Researcher: The target is a bacterial SCP2 domain-containing protein, and the site spans parts of its helices, strands and loops. The binder is a nanobody.

Target sequence: MAENVMRLLDRIPAVYAANDSLMRRARRARLTFLLEADQVGRLVTLDCGRLAIRAVSGPMDGWDFALRAKSEAWMDHWKEMPSPDASDILGMARYGRMRIEGNFLPLMQHLQIVKDIVALPRCAA

Starting nanobody: QVQLVETGGGLVQAGGSLRLSCATSGFPFDVFAMGWYRQAPGKERELVASITSGGSTEYADSVKGRFTISRDNAKNTISLEMNSLKPDDTAVYYCNIAGSNPRSRRNWGQGTQVTVSS

The predicted pose of the binder on its target:
């Protein structure tokens, strides 16, 4: 199940590169965040409008904040019509479907950008 | 501006109990996992308990069964009920968002001292 999530996450850079509006809004963001499903993760890096994604390579990897959920919660988030408790990542946390941890400031400063990036697999499906 | 204010520490005898409280403001408390950390003299800050927005808890092995973390999302507070206290629990106790860098000097409150005498 996590392998399906990771495959969809790995499509984010290509979908992002085709989204001029999101790329323009993301030009001032500088952050790294973990997206994790069932203890398997990807690091997303935003730097001056450039987005990269890679597998977590070891214990020396760092990030600003982490969004952790079970694979089925991620897959629900990416449905064309997500369940009400999976449509928004902050809502997912309130409903117990996501654990949000780490430095809140970069997350909140760039919240809509992060939400839009995390939702990109919905468009790639 | 983020504020984290720890209260409830003090001097207690071994076997005693204390209840710590943490008032928070300046961030959306109800979506973040929260934790209690402690720092004993000469040691790094360590996570002793955490609680998710949905109420799931985790504890360090050294405090499991003796400490209970809870949160009140309406008041933006977390608490730590500490029972059967041991001298090894002596430390300054801090609250923060779970996953905060324990070595950073930023975004920590003053803490509250807990001293357990034998």
């Amino acid at each position: 199940m996590a392998e399906n999530v990771m495959r969809l996450l790995d499509r984010i850079p290509a979908v992002y590169a085709a989204n001029d509006s999101l790329m323009r809004r993301a030009r001032r963001a500088r952050l790294t965040f973990l997206l994790e499903a069932d203890q398997v993760g990807r690091l997303v890096t935003l730097d001056c409008g450039r987005l990269a994604i890679r597998a977590v390579s070891g214990p020396m990897d760092g990030w600003d904040f982490a969004l952790r959920a079970k694979s089925e919660a991620w897959m629900d988030h990416w449905k064309e019509m997500p369940s009400p408790d999976a449509s928004d990542i902050l809502g997912m946390a309130r409903y117990g479907r996501m654990r949000i941890e780490g430095n809140f400031l970069p997350l909140m400063q760039h919240l809509q950008i992060v939400k839009d990036i995390v939702a990109l697999p919905r468009c790639a499906a | 501006q983020v504020q984290l204010v720890e209260t409830g520490g003090g001097l207690v005898q071994a076997g005693g109990s204390l209840r710590l409280s943490c008032a928070t403001s300046g961030f959306p408390f109800d979506v973040f996992a929260m934790g209690w950390y402690r720092q004993a003299p000469g040691k790094e800050r360590e996570l002793v308990a955490s609680i998710t927005s949905g109420g799931s808890t985790e504890y360090a092995d050294s405090v499991k069964g003796r400490f209970t973390i809870s949160r009140d999302n309406a008041k933006n507070t977390i608490s730590l009920e500490m029972n059967s206290l041991k001298p090894d629990d002596t430390a300054v106790y801090y609250c923060n968002i779970a996953g905060s860098n324990p070595r950073s000097r930023r975004n920590w409150g003053q803490g509250t001292q807990v001293t357990v005498s034998s």

How do they meet?

Modeller: All structures and outcomes here come from computation, not measurement. With each chain numbered sequentially, rather than by an antibody scheme, the binder's Val2, Phe27, Phe32 and Ile97 gather around target Phe104. Binder Asp30 forms a salt bridge with target Arg94, while binder Ala33 and Ala98 make backbone hydrogen bonds to target Ile100 and Gly102.

Researcher: What does Val31Ile + Gly54Ser + Ser100Gly do?

Modeller: It is predicted to diminish binding sharply. Val31 in CDR1 originally rests against target Leu90 and Arg94, while Gly54 in CDR2 and Ser100 in CDR3 only graze the target. The variant has no reliable pose, and the mutations' effects cannot be separated here.

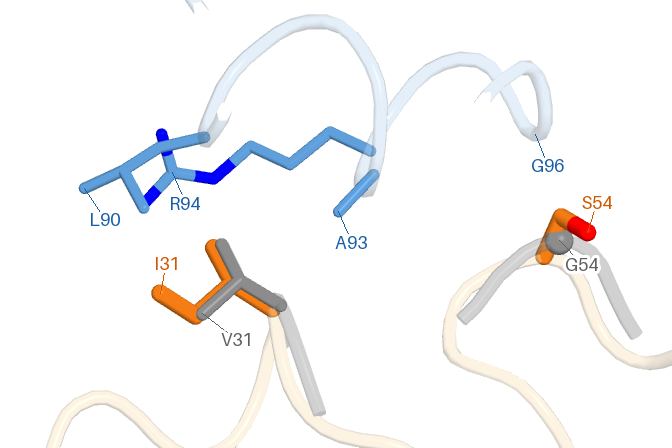
Val31Ile and Gly54Ser, with old side chains gray, new ones orange, and target Leu90, Ala93, Arg94 and Gly96 blue. Dashes in these pictures mark polar contacts in a single prediction; the text follows the consensus of the predictions, so the two can differ.

Researcher: And Ala98Val, in CDR3?

Modeller: Expect reduced affinity. Alanine's backbone bonds to target Gly102, and a branched side chain may hinder that close approach, though the variant's placement is uncertain.

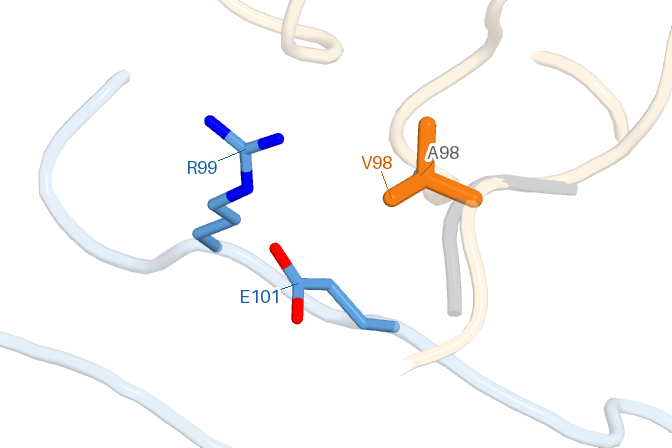
Ala98Val beside target Arg99 and Glu101.

Researcher: What about Val31Ile + Ala33Gly + Ala98Val?

Modeller: Predicted binding diminishes greatly, with no dependable pose. Both alanines that pair with the target backbone change, which may disturb the pairing, but no single mutation can take all the blame.

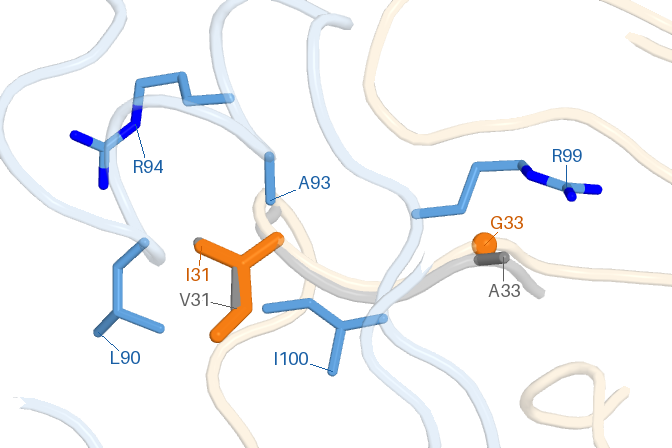
Val31Ile and Ala33Gly near target Leu90, Arg94, Arg99 and Ile100.

Researcher: How does Ala33Asp fare?

Modeller: It is expected to reduce affinity severely. Ala33 in CDR1 lies against target Arg99, yet aspartate yields no convincing complex despite its complementary charge. Burying a carboxylate beside the backbone pairing may cost too much.

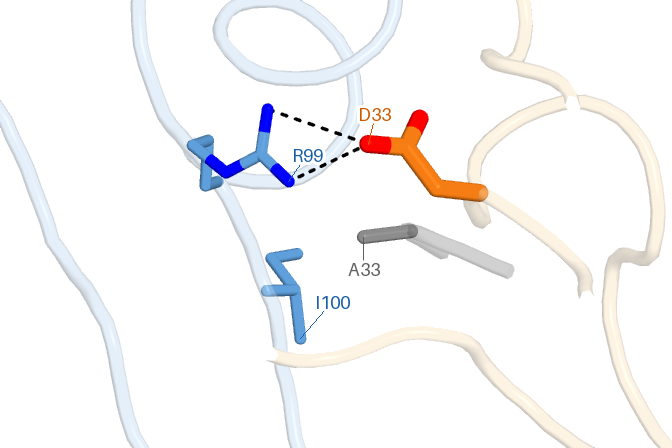
Ala33Asp beside target Arg99 and Ile100.

Researcher: What happens with Asn101Ser, in CDR3?

Modeller: Predicted binding is essentially unchanged. Asparagine has no consistent partner, whereas serine hydrogen-bonds to the backbone of target Trp63, and binder Arg103 reaches target Gly62. These contacts bring no clear advantage, so the mutation is not kept.

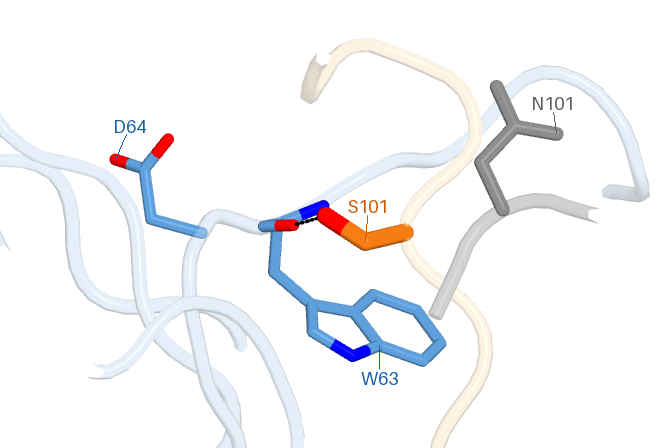
Asn101Ser near target Trp63 and Asp64, with the old binder overlaid on the new pose.

Researcher: And Gly26Phe?

Modeller: A large reduction in affinity is expected. Gly26 in CDR1 skims target Phe104, and the variant cannot be placed reliably. The ring may lack room, or the loop may need glycine's flexibility.

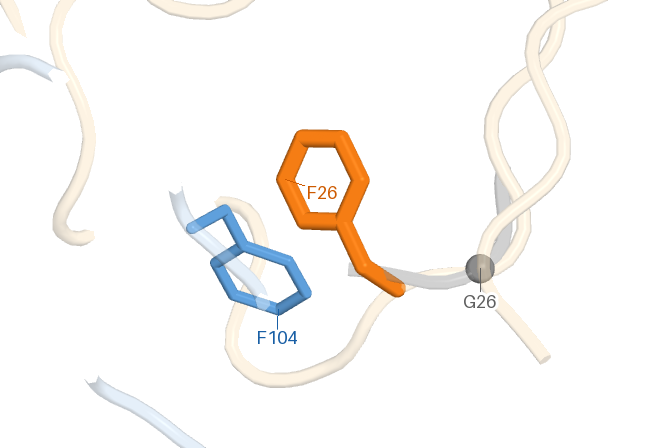
Gly26Phe beside target Phe104.

Researcher: What about Arg105Asn?

Modeller: Expected affinity stays about level. Neither residue at this CDR3 position engages the target consistently, and arginine is retained.

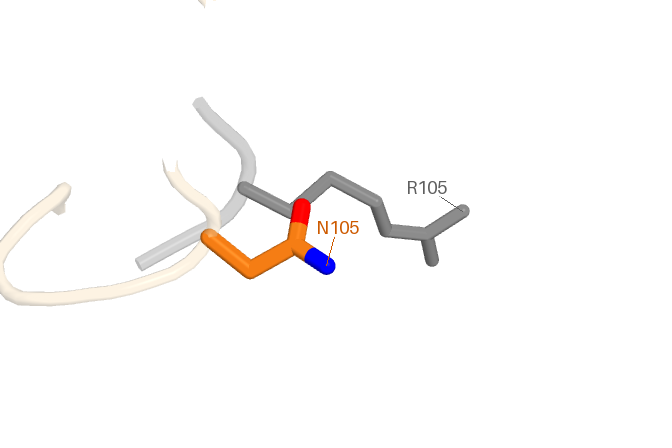
Arg105Asn, with no target residue close enough to draw.

Researcher: What does Val31Ile do alone?

Modeller: It leaves predicted binding much the same, so valine stays. Both hydrophobic side chains lie against target Leu90 and Arg94. This suggests the earlier combinations suffer mainly from their other mutations.

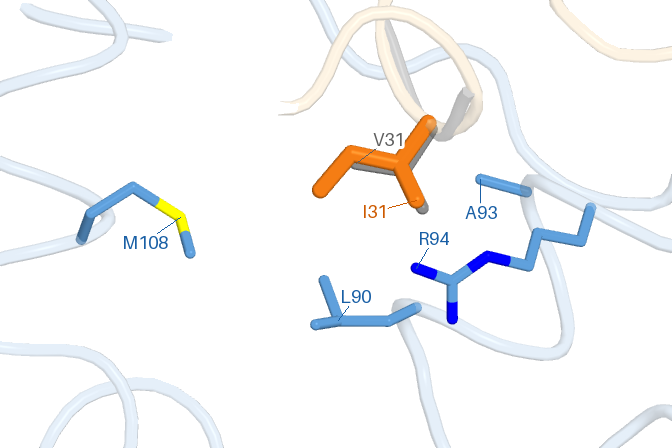
Val31Ile among target Leu90, Ala93, Arg94 and Met108.

Researcher: And Ala98Pro?

Modeller: That is predicted to diminish binding drastically, leaving no trustworthy pose. Proline constrains the backbone and lacks an amide hydrogen, so it may disrupt pairing with target Gly102. Like valine, it is also bulkier than alanine.

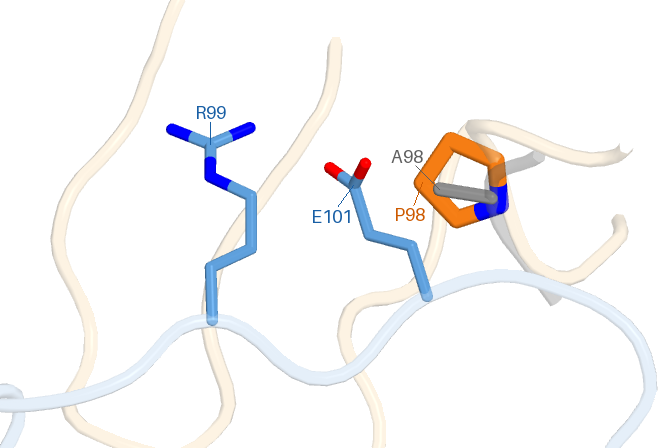
Ala98Pro beside target Arg99 and Glu101.

Researcher: How about its neighbour, Ile97Phe?

Modeller: The mutation is expected to reduce affinity. Isoleucine contacts target Phe104, and a larger ring may crowd that cluster, although the new arrangement is unresolved.

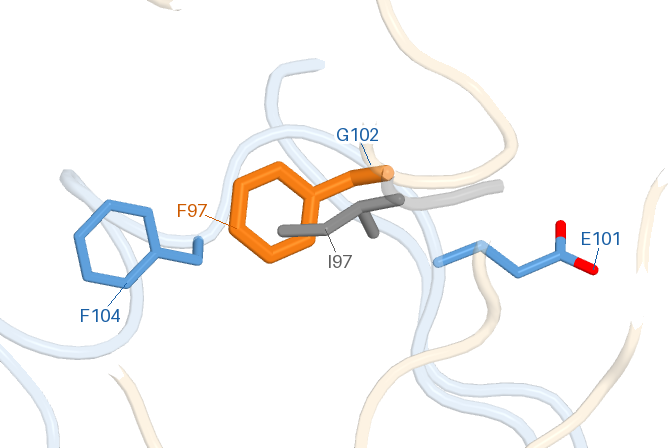
Ile97Phe near target Glu101, Gly102 and Phe104.

Researcher: And Arg106Trp, in CDR3?

Modeller: Binding is predicted to diminish steeply. The variant has no credible pose, yet arginine has no regular target partner to lose, so contacts do not explain this.

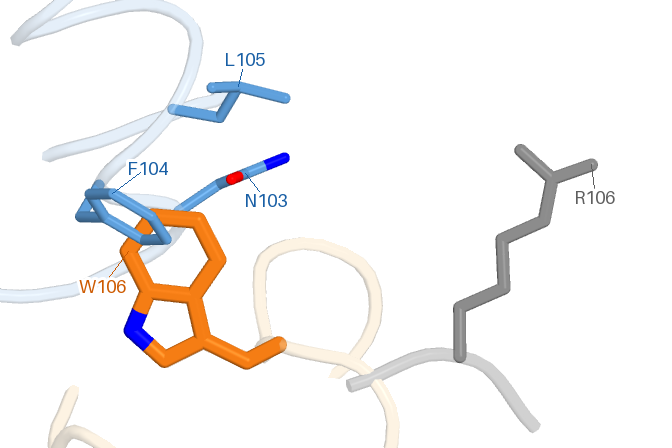
Arg106Trp overlaid on the earlier design's pose, near target Asn103, Phe104 and Leu105.

Researcher: What does Ala33Thr + Ser56Asp + Gly99Asn do?

Modeller: It is predicted to boost binding, replacing the start as the best design so far. Thr33 preserves alanine's contacts with target Arg99 and Ile100. Asp56 in CDR2 newly brushes target Gly96, and Asn99 in CDR3 settles against target Gly102, which glycine only grazes.

Elsewhere, binder Ala98 meets target Glu101, binder Ser100 hydrogen-bonds to target Arg68, and binder Asn101 reaches target Gly62, while binder Ile97 leaves target Phe104. CDR3 may be better seated, but the credit belongs to the combination.

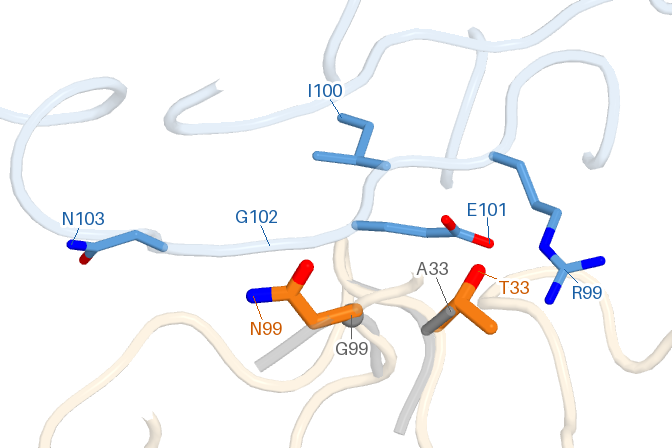
Ala33Thr and Gly99Asn along target Arg99 through Asn103.

Researcher: From that design, what about Asn99Ser?

Modeller: Reduced affinity is expected, so asparagine stays. Serine only skims target Glu101 and Gly102, and binder Ala98 loses its contact with Glu101, although binder Ile97 regains target Phe104. Asparagine seems to fill this space better.

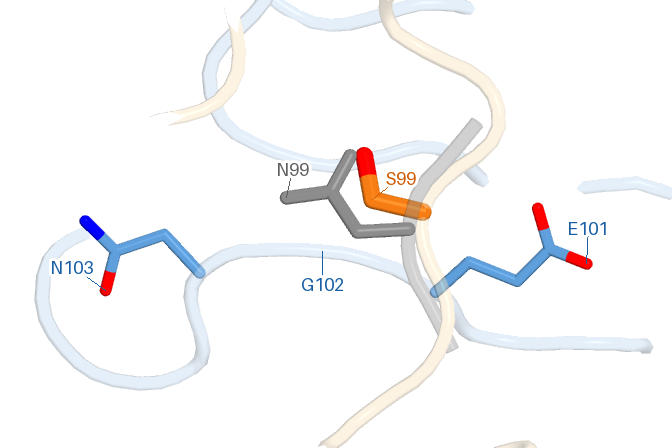
Asn99Ser beside target Glu101, Gly102 and Asn103.

Researcher: And Phe27Gln, in CDR1?

Modeller: It is predicted to diminish binding greatly. Phenylalanine presses against target Phe104, which glutamine hardly reaches, and binder Ala98 again loses target Glu101. A polar amide is probably a poor substitute in this aromatic cluster.

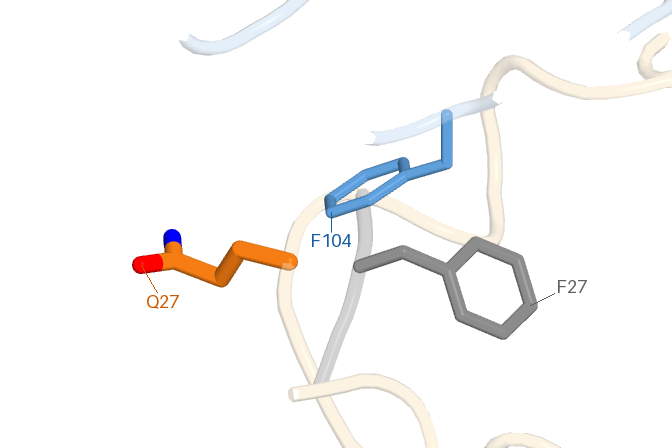
Phe27Gln beside target Phe104, with the old binder overlaid on the new pose.

Researcher: What does Asn101Ser do in this background?

Modeller: Here it is expected to enhance affinity greatly, giving the best design so far. Asparagine touches target Gly62 and Trp63 and hydrogen-bonds to the latter's backbone. Serine keeps both Trp63 interactions, while binder Pro102 gains contact with target Asp61 and Trp63. The shorter side chain may let the loop settle closer. Since the same mutation is neutral in the starting design, its value depends on its surroundings.

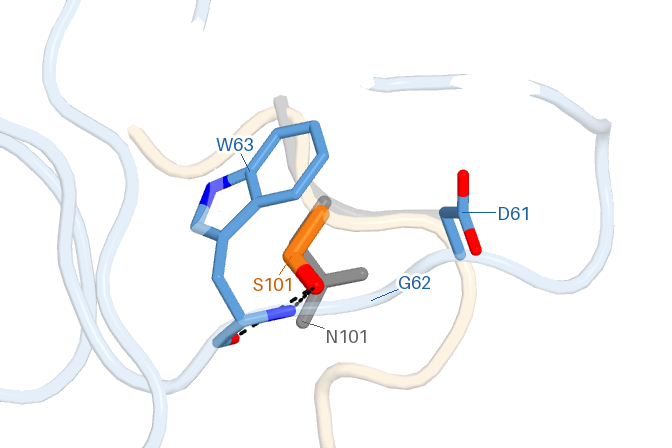
Asn101Ser near target Asp61, Gly62 and Trp63.

Researcher: How does Phe32His fare?

Modeller: Modelled binding diminishes sharply. In CDR1, Phe32 contacts target Ile100, Phe104 and Leu107, and histidine loses Leu107. A smaller, more polar ring probably suits this hydrophobic patch less well.

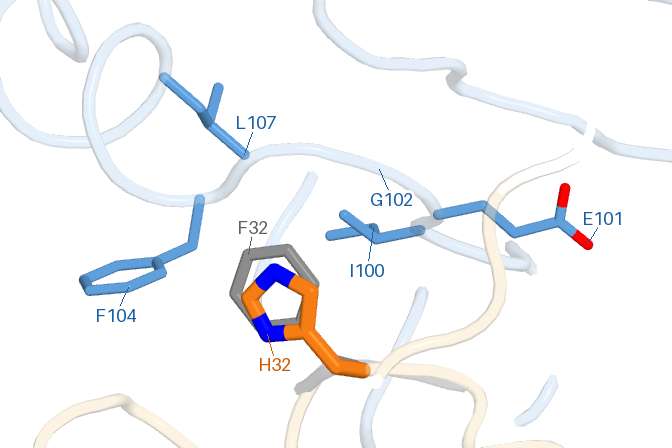
Phe32His among target Ile100, Phe104 and Leu107.

Researcher: And Thr52Gly, in CDR2?

Modeller: This is predicted to boost binding and is carried forward. Glycine gives up most of threonine's contact with target Arg99, and binder Glu58 loses its salt bridge to that arginine. In exchange, binder Ser50 hydrogen-bonds to it, binder Gly54 makes a backbone bond with target Ala93, and binder Thr33 meets target Glu101. Removing a side chain may let its neighbours fit better.

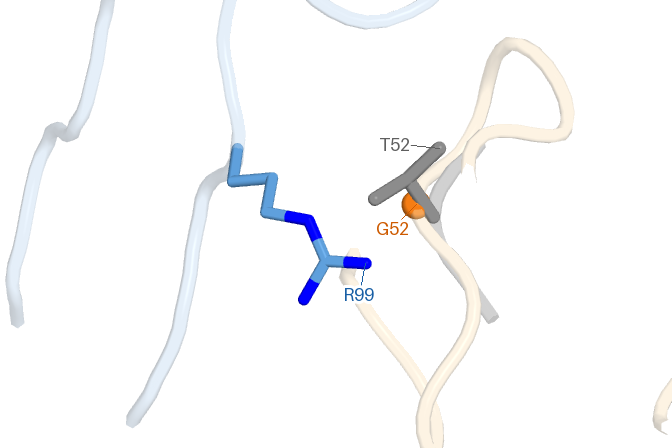
Thr52Gly beside target Arg99.

Researcher: What about Ser100Ile?

Modeller: It is expected to reduce affinity severely. Isoleucine cannot replace serine's hydrogen bond to target Arg68 and merely brushes target Gly102 and Asn103. Binder Asp30 and Ile97 gain contacts, but binder Pro28 and Phe32 lose some, and Gly54 loses its bond to target Ala93, suggesting a wider shift.

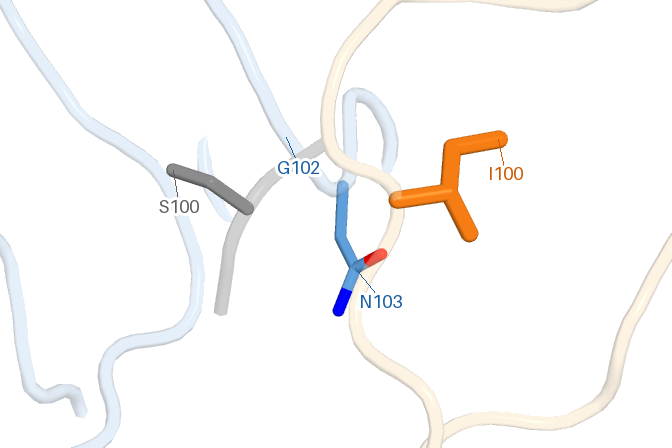
Ser100Ile near target Gly102 and Asn103, with the old binder overlaid on the new pose.

Researcher: Which design is best overall?

Modeller: The one carrying Ala33Thr + Thr52Gly + Ser56Asp + Gly99Asn + Asn101Ser. Together these are predicted to boost binding greatly over the start, with a confidently modelled interface.

Final sequence: QVQLVETGGGLVQAGGSLRLSCATSGFPFDVFTMGWYRQAPGKERELVASIGSGGDTEYADSVKGRFTISRDNAKNTISLEMNSLKPDDTAVYYCNIANSSPRSRRNWGQGTQVTVSS

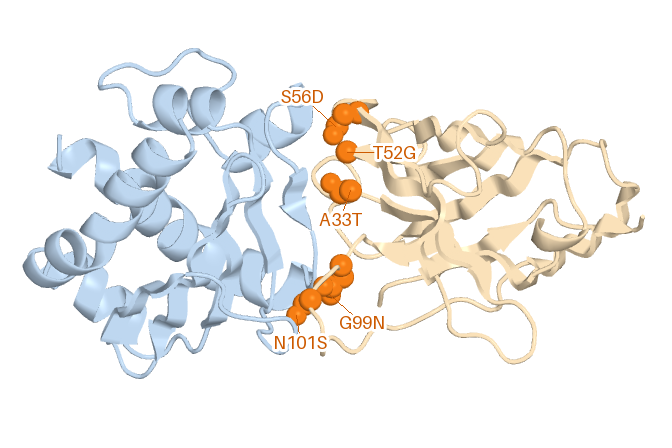
The final complex, with the target pale blue, the binder pale orange, and side chains that differ from the start as orange spheres.

Researcher: What does this target want from a binder?

Modeller: The predictions favor hydrophobic cover for target Phe104, especially from binder Phe27 and Phe32. Valine or isoleucine suits binder position 31, beside the salt bridge from Asp30 to target Arg94. Backbone pairing with target Ile100 and Gly102 is best served by threonine or alanine at binder position 33 and alanine at 98.

In CDR2, they favor glycine at 52, with Ser50 and the acidic Asp56 engaging target Arg99. In CDR3, they favor Asn99 against target Gly102 and small hydroxyl side chains: Ser100 for target Arg68 and, once Thr33, Asp56 and Asn99 are present, Ser101 for target Trp63.

They disfavor polar replacements for the binder's two interface phenylalanines, aspartate at 33, valine or proline at 98, isoleucine at 100, and large aromatic side chains at 26, 97 or 106.